Mutating a nanobody against a NIPSNAP domain protein

The target is a NIPSNAP domain-containing protein from Gammaproteobacteria: MKTICKLLALSLLLSAASAWAQLKPYTDYEPSQEVTHITTVQVHANMIDDYLEGIRETWVASNKVAKELGHIKDYAVYVSELPSSGDFNVVLVQYFESAEKMQPSKERYDAFMKAWGKANEAKTRELVKNYPAMRDITGEYQLRRISFK

The starting nanobody is: EVQLLESGGGLVQAGDSLRLSCAASGRTSRIKLTGWFRQAPGKEREFVAAISSIGGNTYYADSVKGRFTISRDNAKNTVYLQMNSLKPEDTAIYYCAAGDFSTAWWLYNDALYDYWGQGTQVTVSS

The site spans a helical face bearing the target's Tyr109, Phe112, Glu121 and Arg125, a loop at Pro104, and strand residues including Thr39, Arg135, Asp136, Ile137 and Glu140. The nanobody meets it mainly through CDR3, with help from CDR1 and CDR2. Numbering runs sequentially along each chain rather than following an antibody scheme.

All structures and binding outcomes here are computer predictions, not measurements. Each candidate is made from the parent, the best design so far, and judged against it. Mutations are always in the binder, and in CDR3 unless noted.

Candidate 1. F101W enlarges a ring that only grazes the target's Ile137. The modelled interface deteriorates sharply. Trp101 reaches the target's Trp59, but the binder's Lys32 loses its salt bridge to target Asp136, which binder Arg30 takes up, and binder Ser102 switches its hydrogen bond from target Thr39 to Glu140. The bigger ring may be displacing its neighbours.

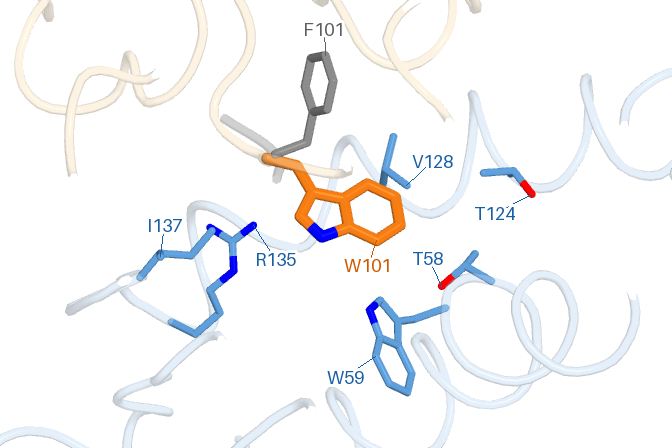
F101W near the target's Trp59, Arg135 and Ile137, with the old side chain in gray, the new one in orange and target residues in blue. Here and below, any dashes link polar atoms that lie close in one sampled model; a bond that most other predictions lack is treated as absent in the text.

Candidate 2. W106Y replaces a tryptophan resting on the target's Thr124, and D114E lengthens an acid with no stable contact. The pair is predicted to be advantageous and makes the new parent. Tyr106 lies against the target's Phe112, while Glu114 remains free. The binder's Ser102 gains contacts with target Ile137 and Glu140, and its Ala104 with target Met102. A smaller ring may seat the loop better, though neither mutation is tested alone.

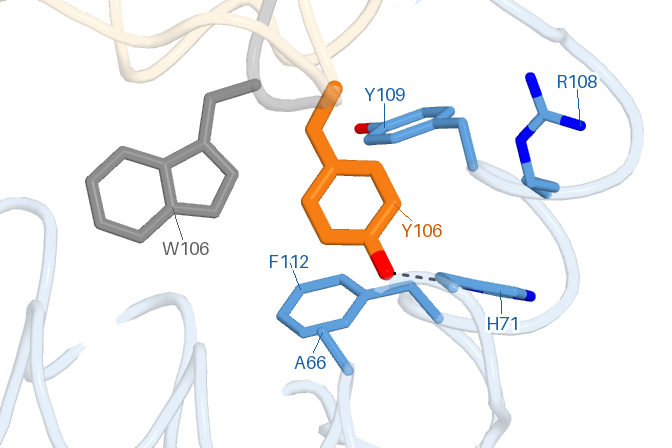
W106Y, with the two designs superimposed, beside the target's Ala66, His71, Tyr109 and Phe112.

Candidate 3. L107I moves the branch point of a leucine that brushes the target's Pro104. This is expected to be a much weaker binder. Ile107 has no lasting contact, and a salt bridge appears between binder Arg30 and target Asp136. These small changes do not explain so large an effect.

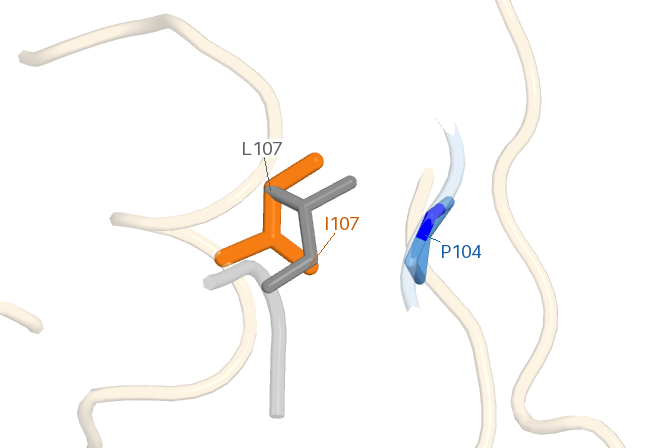
L107I beside the target's Pro104.

Candidate 4. W105F shrinks a ring lying on the target's Ala66 and Phe96, while N109P replaces an asparagine against the target's Tyr109. Together they are predicted to be severely damaging, and no reliable pose emerges. Proline restricts the backbone and removes its amide hydrogen, which could distort CDR3, but either mutation may be responsible.

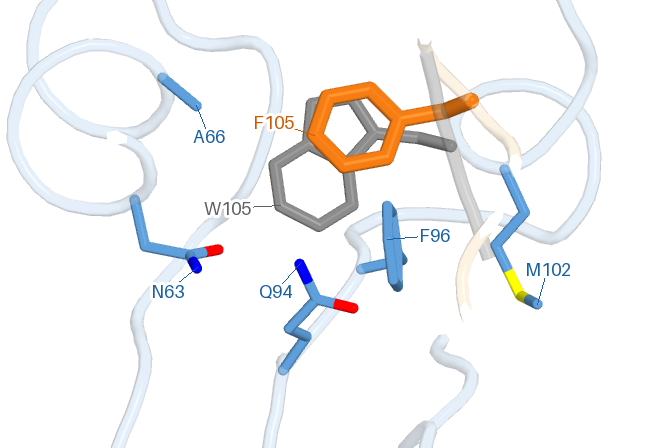
W105F among the target's Ala66, Gln94, Phe96 and Met102.

Candidate 5. T103N changes a threonine just within reach of the target's His37 and Gln94, and Y108T removes a ring spread over the target's Pro104, Ser105, Lys106 and Tyr109. The combination is predicted to diminish binding greatly. Asn103 hydrogen-bonds to Gln94, but Thr108 keeps only Pro104 and Tyr109, and the contacts that binder Ser102 and Ala104 gained in candidate 2 disappear. Threonine is probably too small to cover the patch.

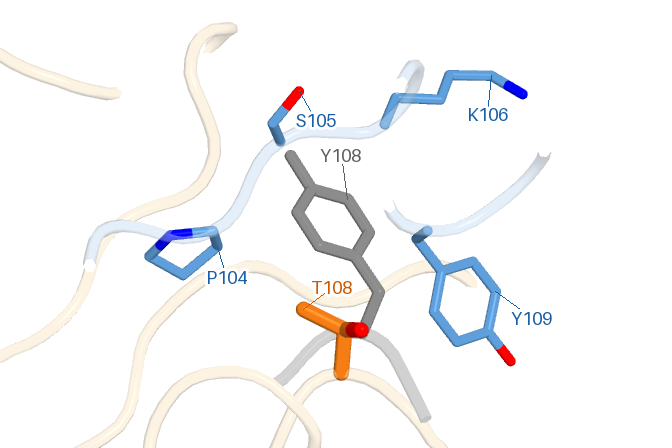
Y108T against the target's Pro104, Ser105, Lys106 and Tyr109.

Candidate 6. D100E extends an aspartate that touches the target's Pro132 and holds Arg135 by both a salt bridge and a backbone hydrogen bond. Y108L puts leucine in place of the ring on the target's Pro104 patch. The modelled interface deteriorates badly, and the binder shifts. Glu100 retains only the salt bridge, and Leu108 makes no steady contact. Binder Phe101 finds target Thr39 and Leu92, but loosening both anchors seems to outweigh that.

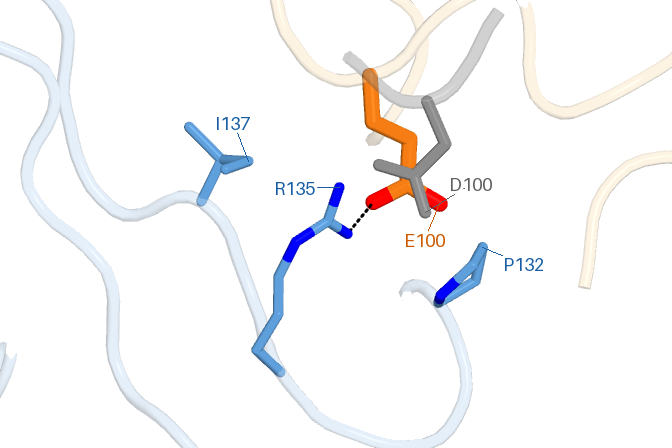
D100E near the target's Pro132, Arg135 and Ile137.

Candidate 7. T103I makes the threonine near the target's His37 and Gln94 larger and nonpolar. On its own, this is predicted to be highly damaging. Ile103 packs against target Trp59, yet binder Ser102 lets go of target Thr39 and Ile137, and binder Tyr59 loses its hydrogen bond to target Gln142. As in candidate 1, reaching Trp59 appears to cost polar contacts along the strands.

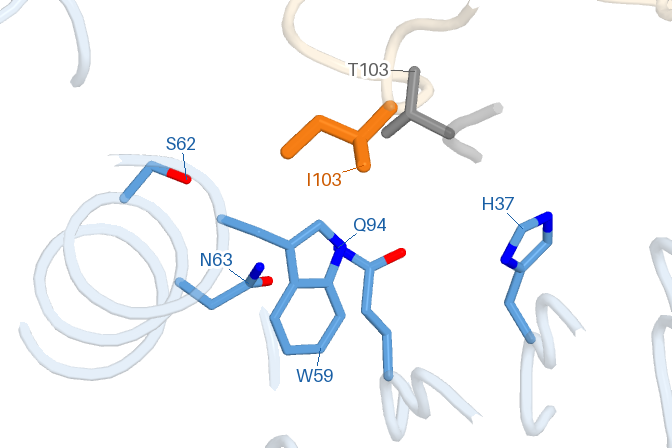
T103I among the target's His37, Trp59 and Gln94.

Candidate 8. F101Q puts a flexible amide in place of the ring grazing the target's Ile137. The modelled interface improves, and this becomes the parent. Gln101 only skims the target's Val128, Arg135 and Ile137, but binder Thr103 now hydrogen-bonds to target Glu140, including through the backbone. Binder Ala104 leaves target Met102, and binder Trp105 leaves target Ala66 and Phe96. The benefit looks indirect, with the slimmer side chain letting CDR3 settle against the strand.

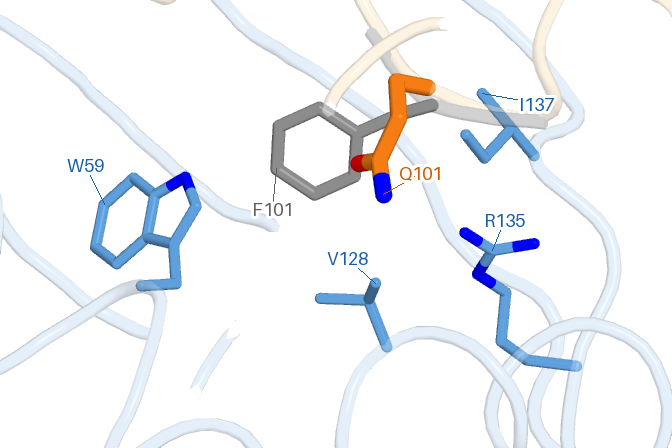
F101Q near the target's Val128, Arg135 and Ile137.

Candidate 9. I54L alters a CDR2 residue on the target's Ile137, Gly139 and Glu140, and D100K reverses the charge facing target Arg135. Y106R replaces a ring that now packs among the target's Ala66, Arg108, Tyr109 and Phe112 and hydrogen-bonds to His71, while L107G removes the side chain skimming target Pro104. A far weaker binder is expected, with no convincing pose. Placing positive charges near two target arginines is a plausible cause.

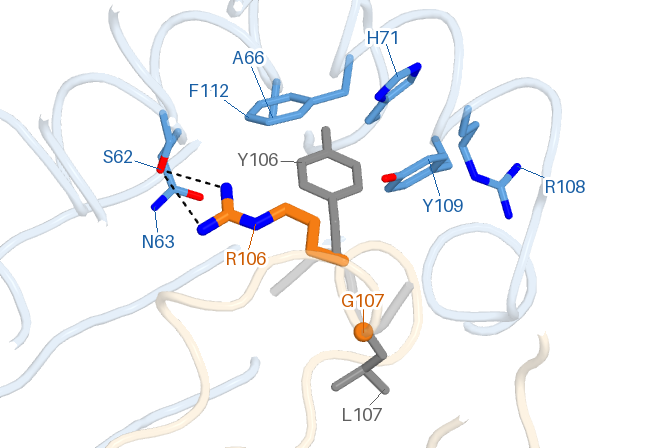
Y106R and L107G, with the target's Ala66, His71, Arg108, Tyr109 and Phe112.

Candidate 10. R30D reverses a CDR1 charge beside the target's Pro132, and A104P replaces an alanine that touches target His37 and makes a backbone hydrogen bond to Gln94. Y106V removes the ring by target Phe112, and N109D makes an acid of the asparagine bonded to target Glu121. The set is predicted to diminish binding drastically, leaving the pose uncertain. Repulsion from Glu121, a constrained backbone and lost aromatic packing could all contribute.

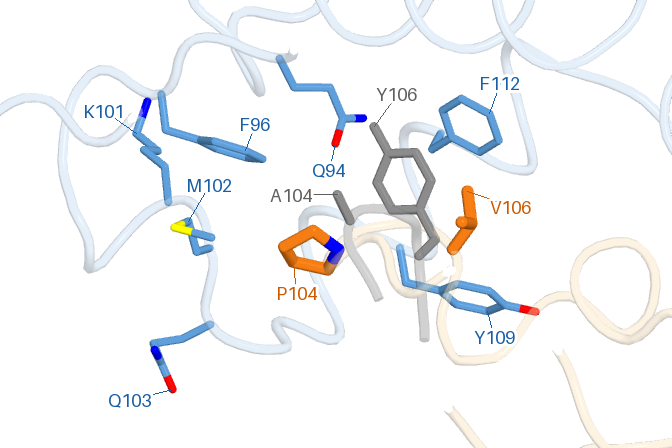
Y106V and A104P, with the target's Gln94, Phe96, Tyr109 and Phe112.

Candidate 11. Q101F and Y106W restore the starting rings, replacing the glutamine near the target's Ile137 and the tyrosine bonded to its His71. L107I changes the leucine by target Pro104, and N109F replaces the asparagine on target Tyr109 and Glu121. The modelled interface deteriorates steeply as the pose moves. Phe109 spreads over the target's Met113, Glu121, Thr124 and Arg125, Ile107 packs on Pro104, and Trp106 meets target Ser62 and Phe112. The hydrogen bonds to His71 and Glu121 are gone, however, and extra nonpolar contact apparently cannot compensate.

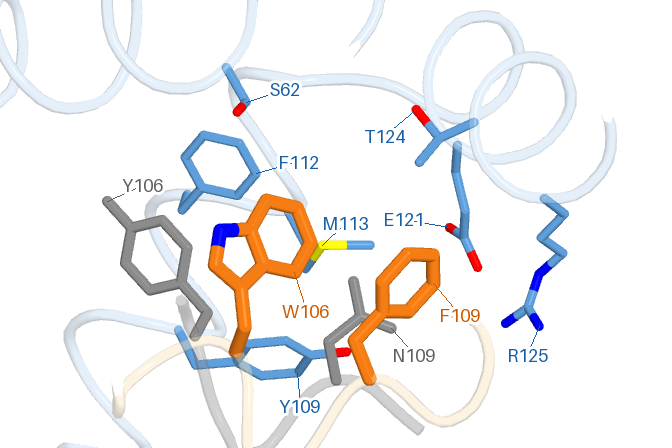
Y106W and N109F, with the target's Phe112, Met113, Glu121 and Arg125.

Candidate 12. K32H, in CDR1, replaces a lysine that pairs with the target's Asp136 and rests on Ile137. Y59L, in CDR2, removes a tyrosine that packs on target Pro104 and hydrogen-bonds to Gln142. This candidate is expected to bind far more weakly and cannot be placed with confidence. Histidine is shorter and mostly neutral, and leucine lacks a hydroxyl, so both polar links may be lost.

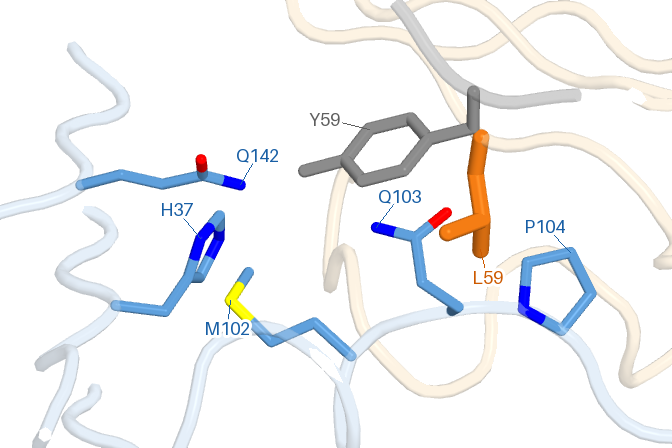
Y59L near the target's Pro104 and Gln142.

Candidate 13. K32R keeps the CDR1 charge facing the target's Asp136, while A111Y enlarges an alanine lying against target Arg125. The prediction is for a heavily damaging change, without a dependable pose. Tyrosine may not fit so close to the helix, although the bulkier head of arginine could also matter.

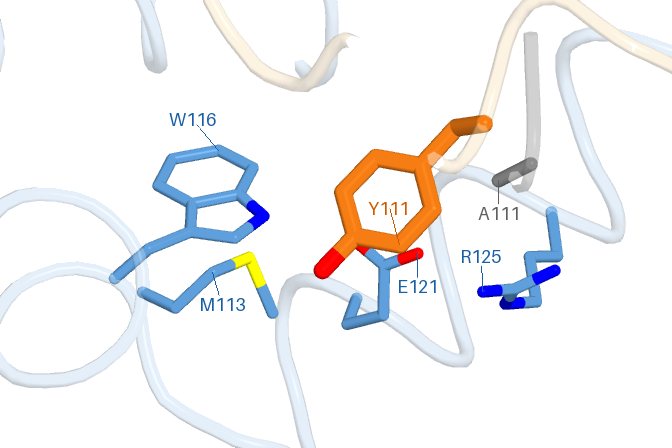
A111Y, with the two designs superimposed, beside the target's Met113, Trp116, Glu121 and Arg125.

Candidate 14. K32L removes the CDR1 charge paired with the target's Asp136, and I54L reshapes the CDR2 contact with target Ile137, Gly139 and Glu140. Y106I replaces the ring by target His71 and Phe112, and D110Y removes the acid paired with target Arg125. These are predicted to diminish binding severely, and no clear pose is found. Giving up salt bridges along with the ring probably leaves too little to orient the binder.

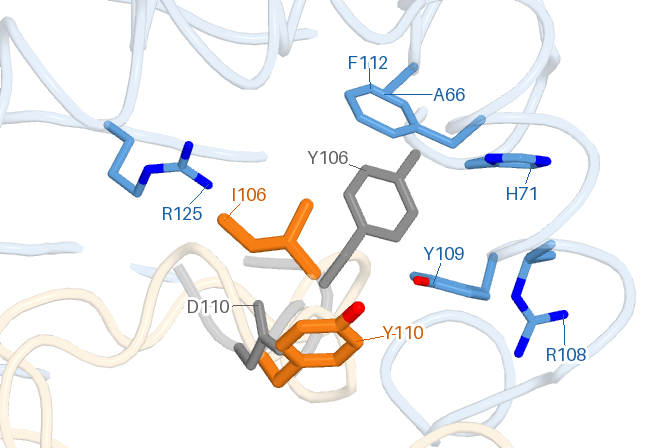
Y106I and D110Y, with the target's His71, Tyr109, Phe112 and Arg125.

Candidate 15. S102Q lengthens a serine that hydrogen-bonds to the target's Thr39, and Y108L again replaces the ring over target Pro104 through Lys106 and Tyr109. The modelled interface deteriorates markedly. Leu108 keeps most of that patch but misses Ser105. Gln102 brushes Thr39 and nearby residues without bonding, and binder Thr103 loses its backbone hydrogen bond to target Glu140. A short side chain may be needed at 102 to keep the loop close to the strands.

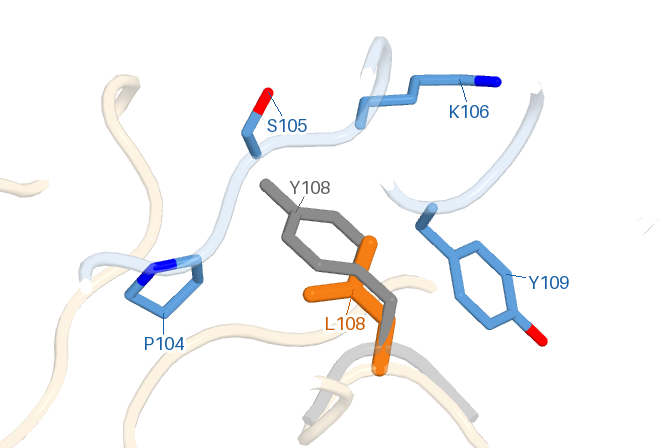
Y108L against the target's Pro104, Ser105, Lys106 and Tyr109.

Candidate 16. Y59F removes the hydroxyl from the CDR2 tyrosine that contacts the target's Pro104 and Gln142, and T103N replaces the threonine bonded to target Glu140. The result is expected to be a much weaker binder, with an unresolved pose. Both mutations may disturb hydrogen bonds to the same stretch of the target.

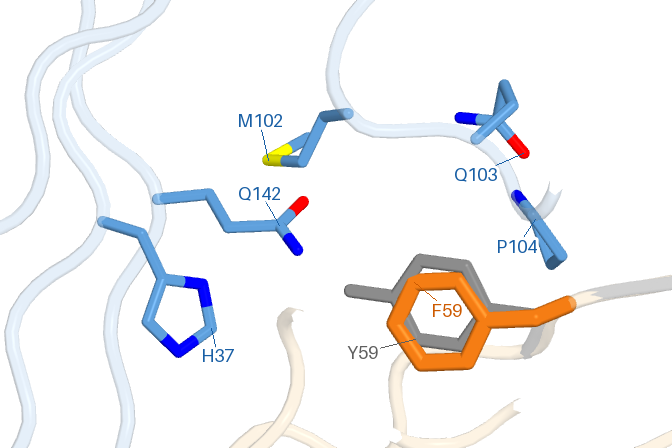
Y59F, with the two designs superimposed, near the target's Pro104 and Gln142.

Candidate 17. R30I changes the CDR1 arginine on the target's Pro132, and N57T a CDR2 residue lightly touching target His37, Glu140 and Gln142. Y106M and Y108W replace the tyrosines by target Phe112 and Pro104, respectively. The combination is predicted to be very damaging and yields no trustworthy pose. Altering both tyrosines is a likely cause, though the other mutations cannot be excluded.

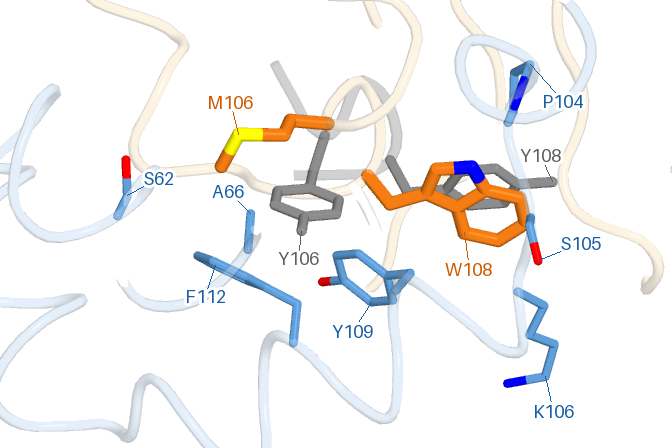
Y108W and Y106M, with the target's Ala66, Pro104, Lys106, Tyr109 and Phe112.

Candidate 18. G99K and L112I change residues with no stable target contact. T103S trims the threonine bonded to the target's Glu140, and W105M replaces a ring now lying on target Thr58, Trp59 and Ser62. Together they are predicted to boost binding, and all are kept. The pose shifts, with Met105 nestling against the target's His71, Ile72 and Phe96. Ser103 only grazes Glu140, Ile112 skims target Val128, and Lys99 stays free. Binder Arg27 gains a salt bridge to target Asp136, while binder Ser52 and Ile54 lose their holds on target Glu140 and Ile137. Flexible methionine may fit its new surroundings better than tryptophan could, but no mutation here is isolated.

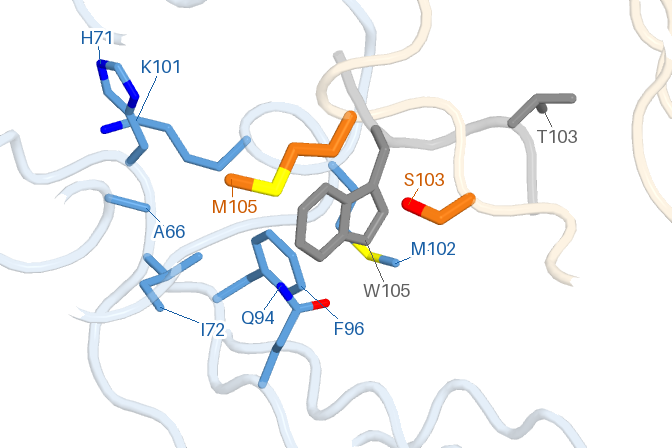
W105M and T103S, with the two designs superimposed, near the target's His71, Ile72, Gln94 and Phe96.

Candidate 18 is the best design overall. It carries G99K, F101Q, T103S, W105M, W106Y, L112I and D114E, has a confidently modelled interface, and is expected to be a far stronger binder than the starting nanobody.

Its sequence is: EVQLLESGGGLVQAGDSLRLSCAASGRTSRIKLTGWFRQAPGKEREFVAAISSIGGNTYYADSVKGRFTISRDNAKNTVYLQMNSLKPEDTAIYYCAAKDQSSAMYLYNDAIYEYWGQGTQVTVSS

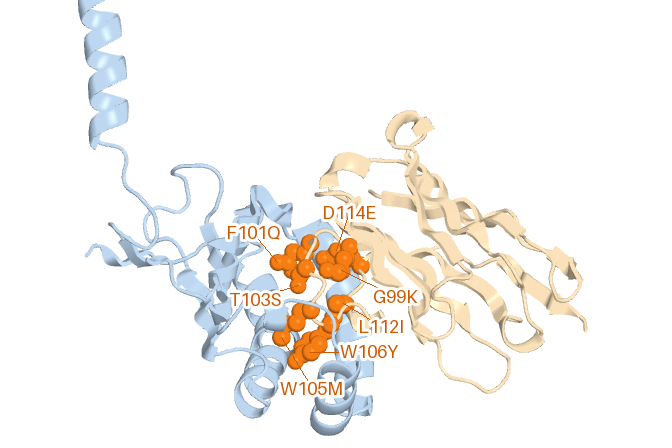
The final complex, with the target in pale blue, the binder in pale orange and side chains that differ from the start as orange spheres.

For this target, the predictions favor a CDR3 that is nonpolar or aromatic from 105 to 108. The binder's Met105 meets target Ile72 and Phe96, its Tyr106 packs on target Phe112 and hydrogen-bonds to His71, its Leu107 rests on target Pro104, and its Tyr108 covers the patch from Pro104 to Tyr109. Every candidate that replaces either tyrosine fares much worse, though always with other mutations present.

Along the strands, they favor slim polar side chains at binder positions 101 to 103, with Gln101 bonding to target Thr39 and Ser102 to target Glu140. Around the edge, they favor complementary partners: binder Asp100 and Glu114 for target Arg135, binder Asp110 for target Arg125, binder Arg27 and Arg30 for target Asp136, and the neutral amide of binder Asn109 for target Glu121. In CDR2, Tyr59 remains packed against target Pro104.

The clearest things to avoid, each tested alone, are a large ring at binder position 101 and isoleucine at 103 or 107. Combined mutations also argue, less directly, against prolines in CDR3, reversed charges, replacing Lys32, and bulk at 102 or 111.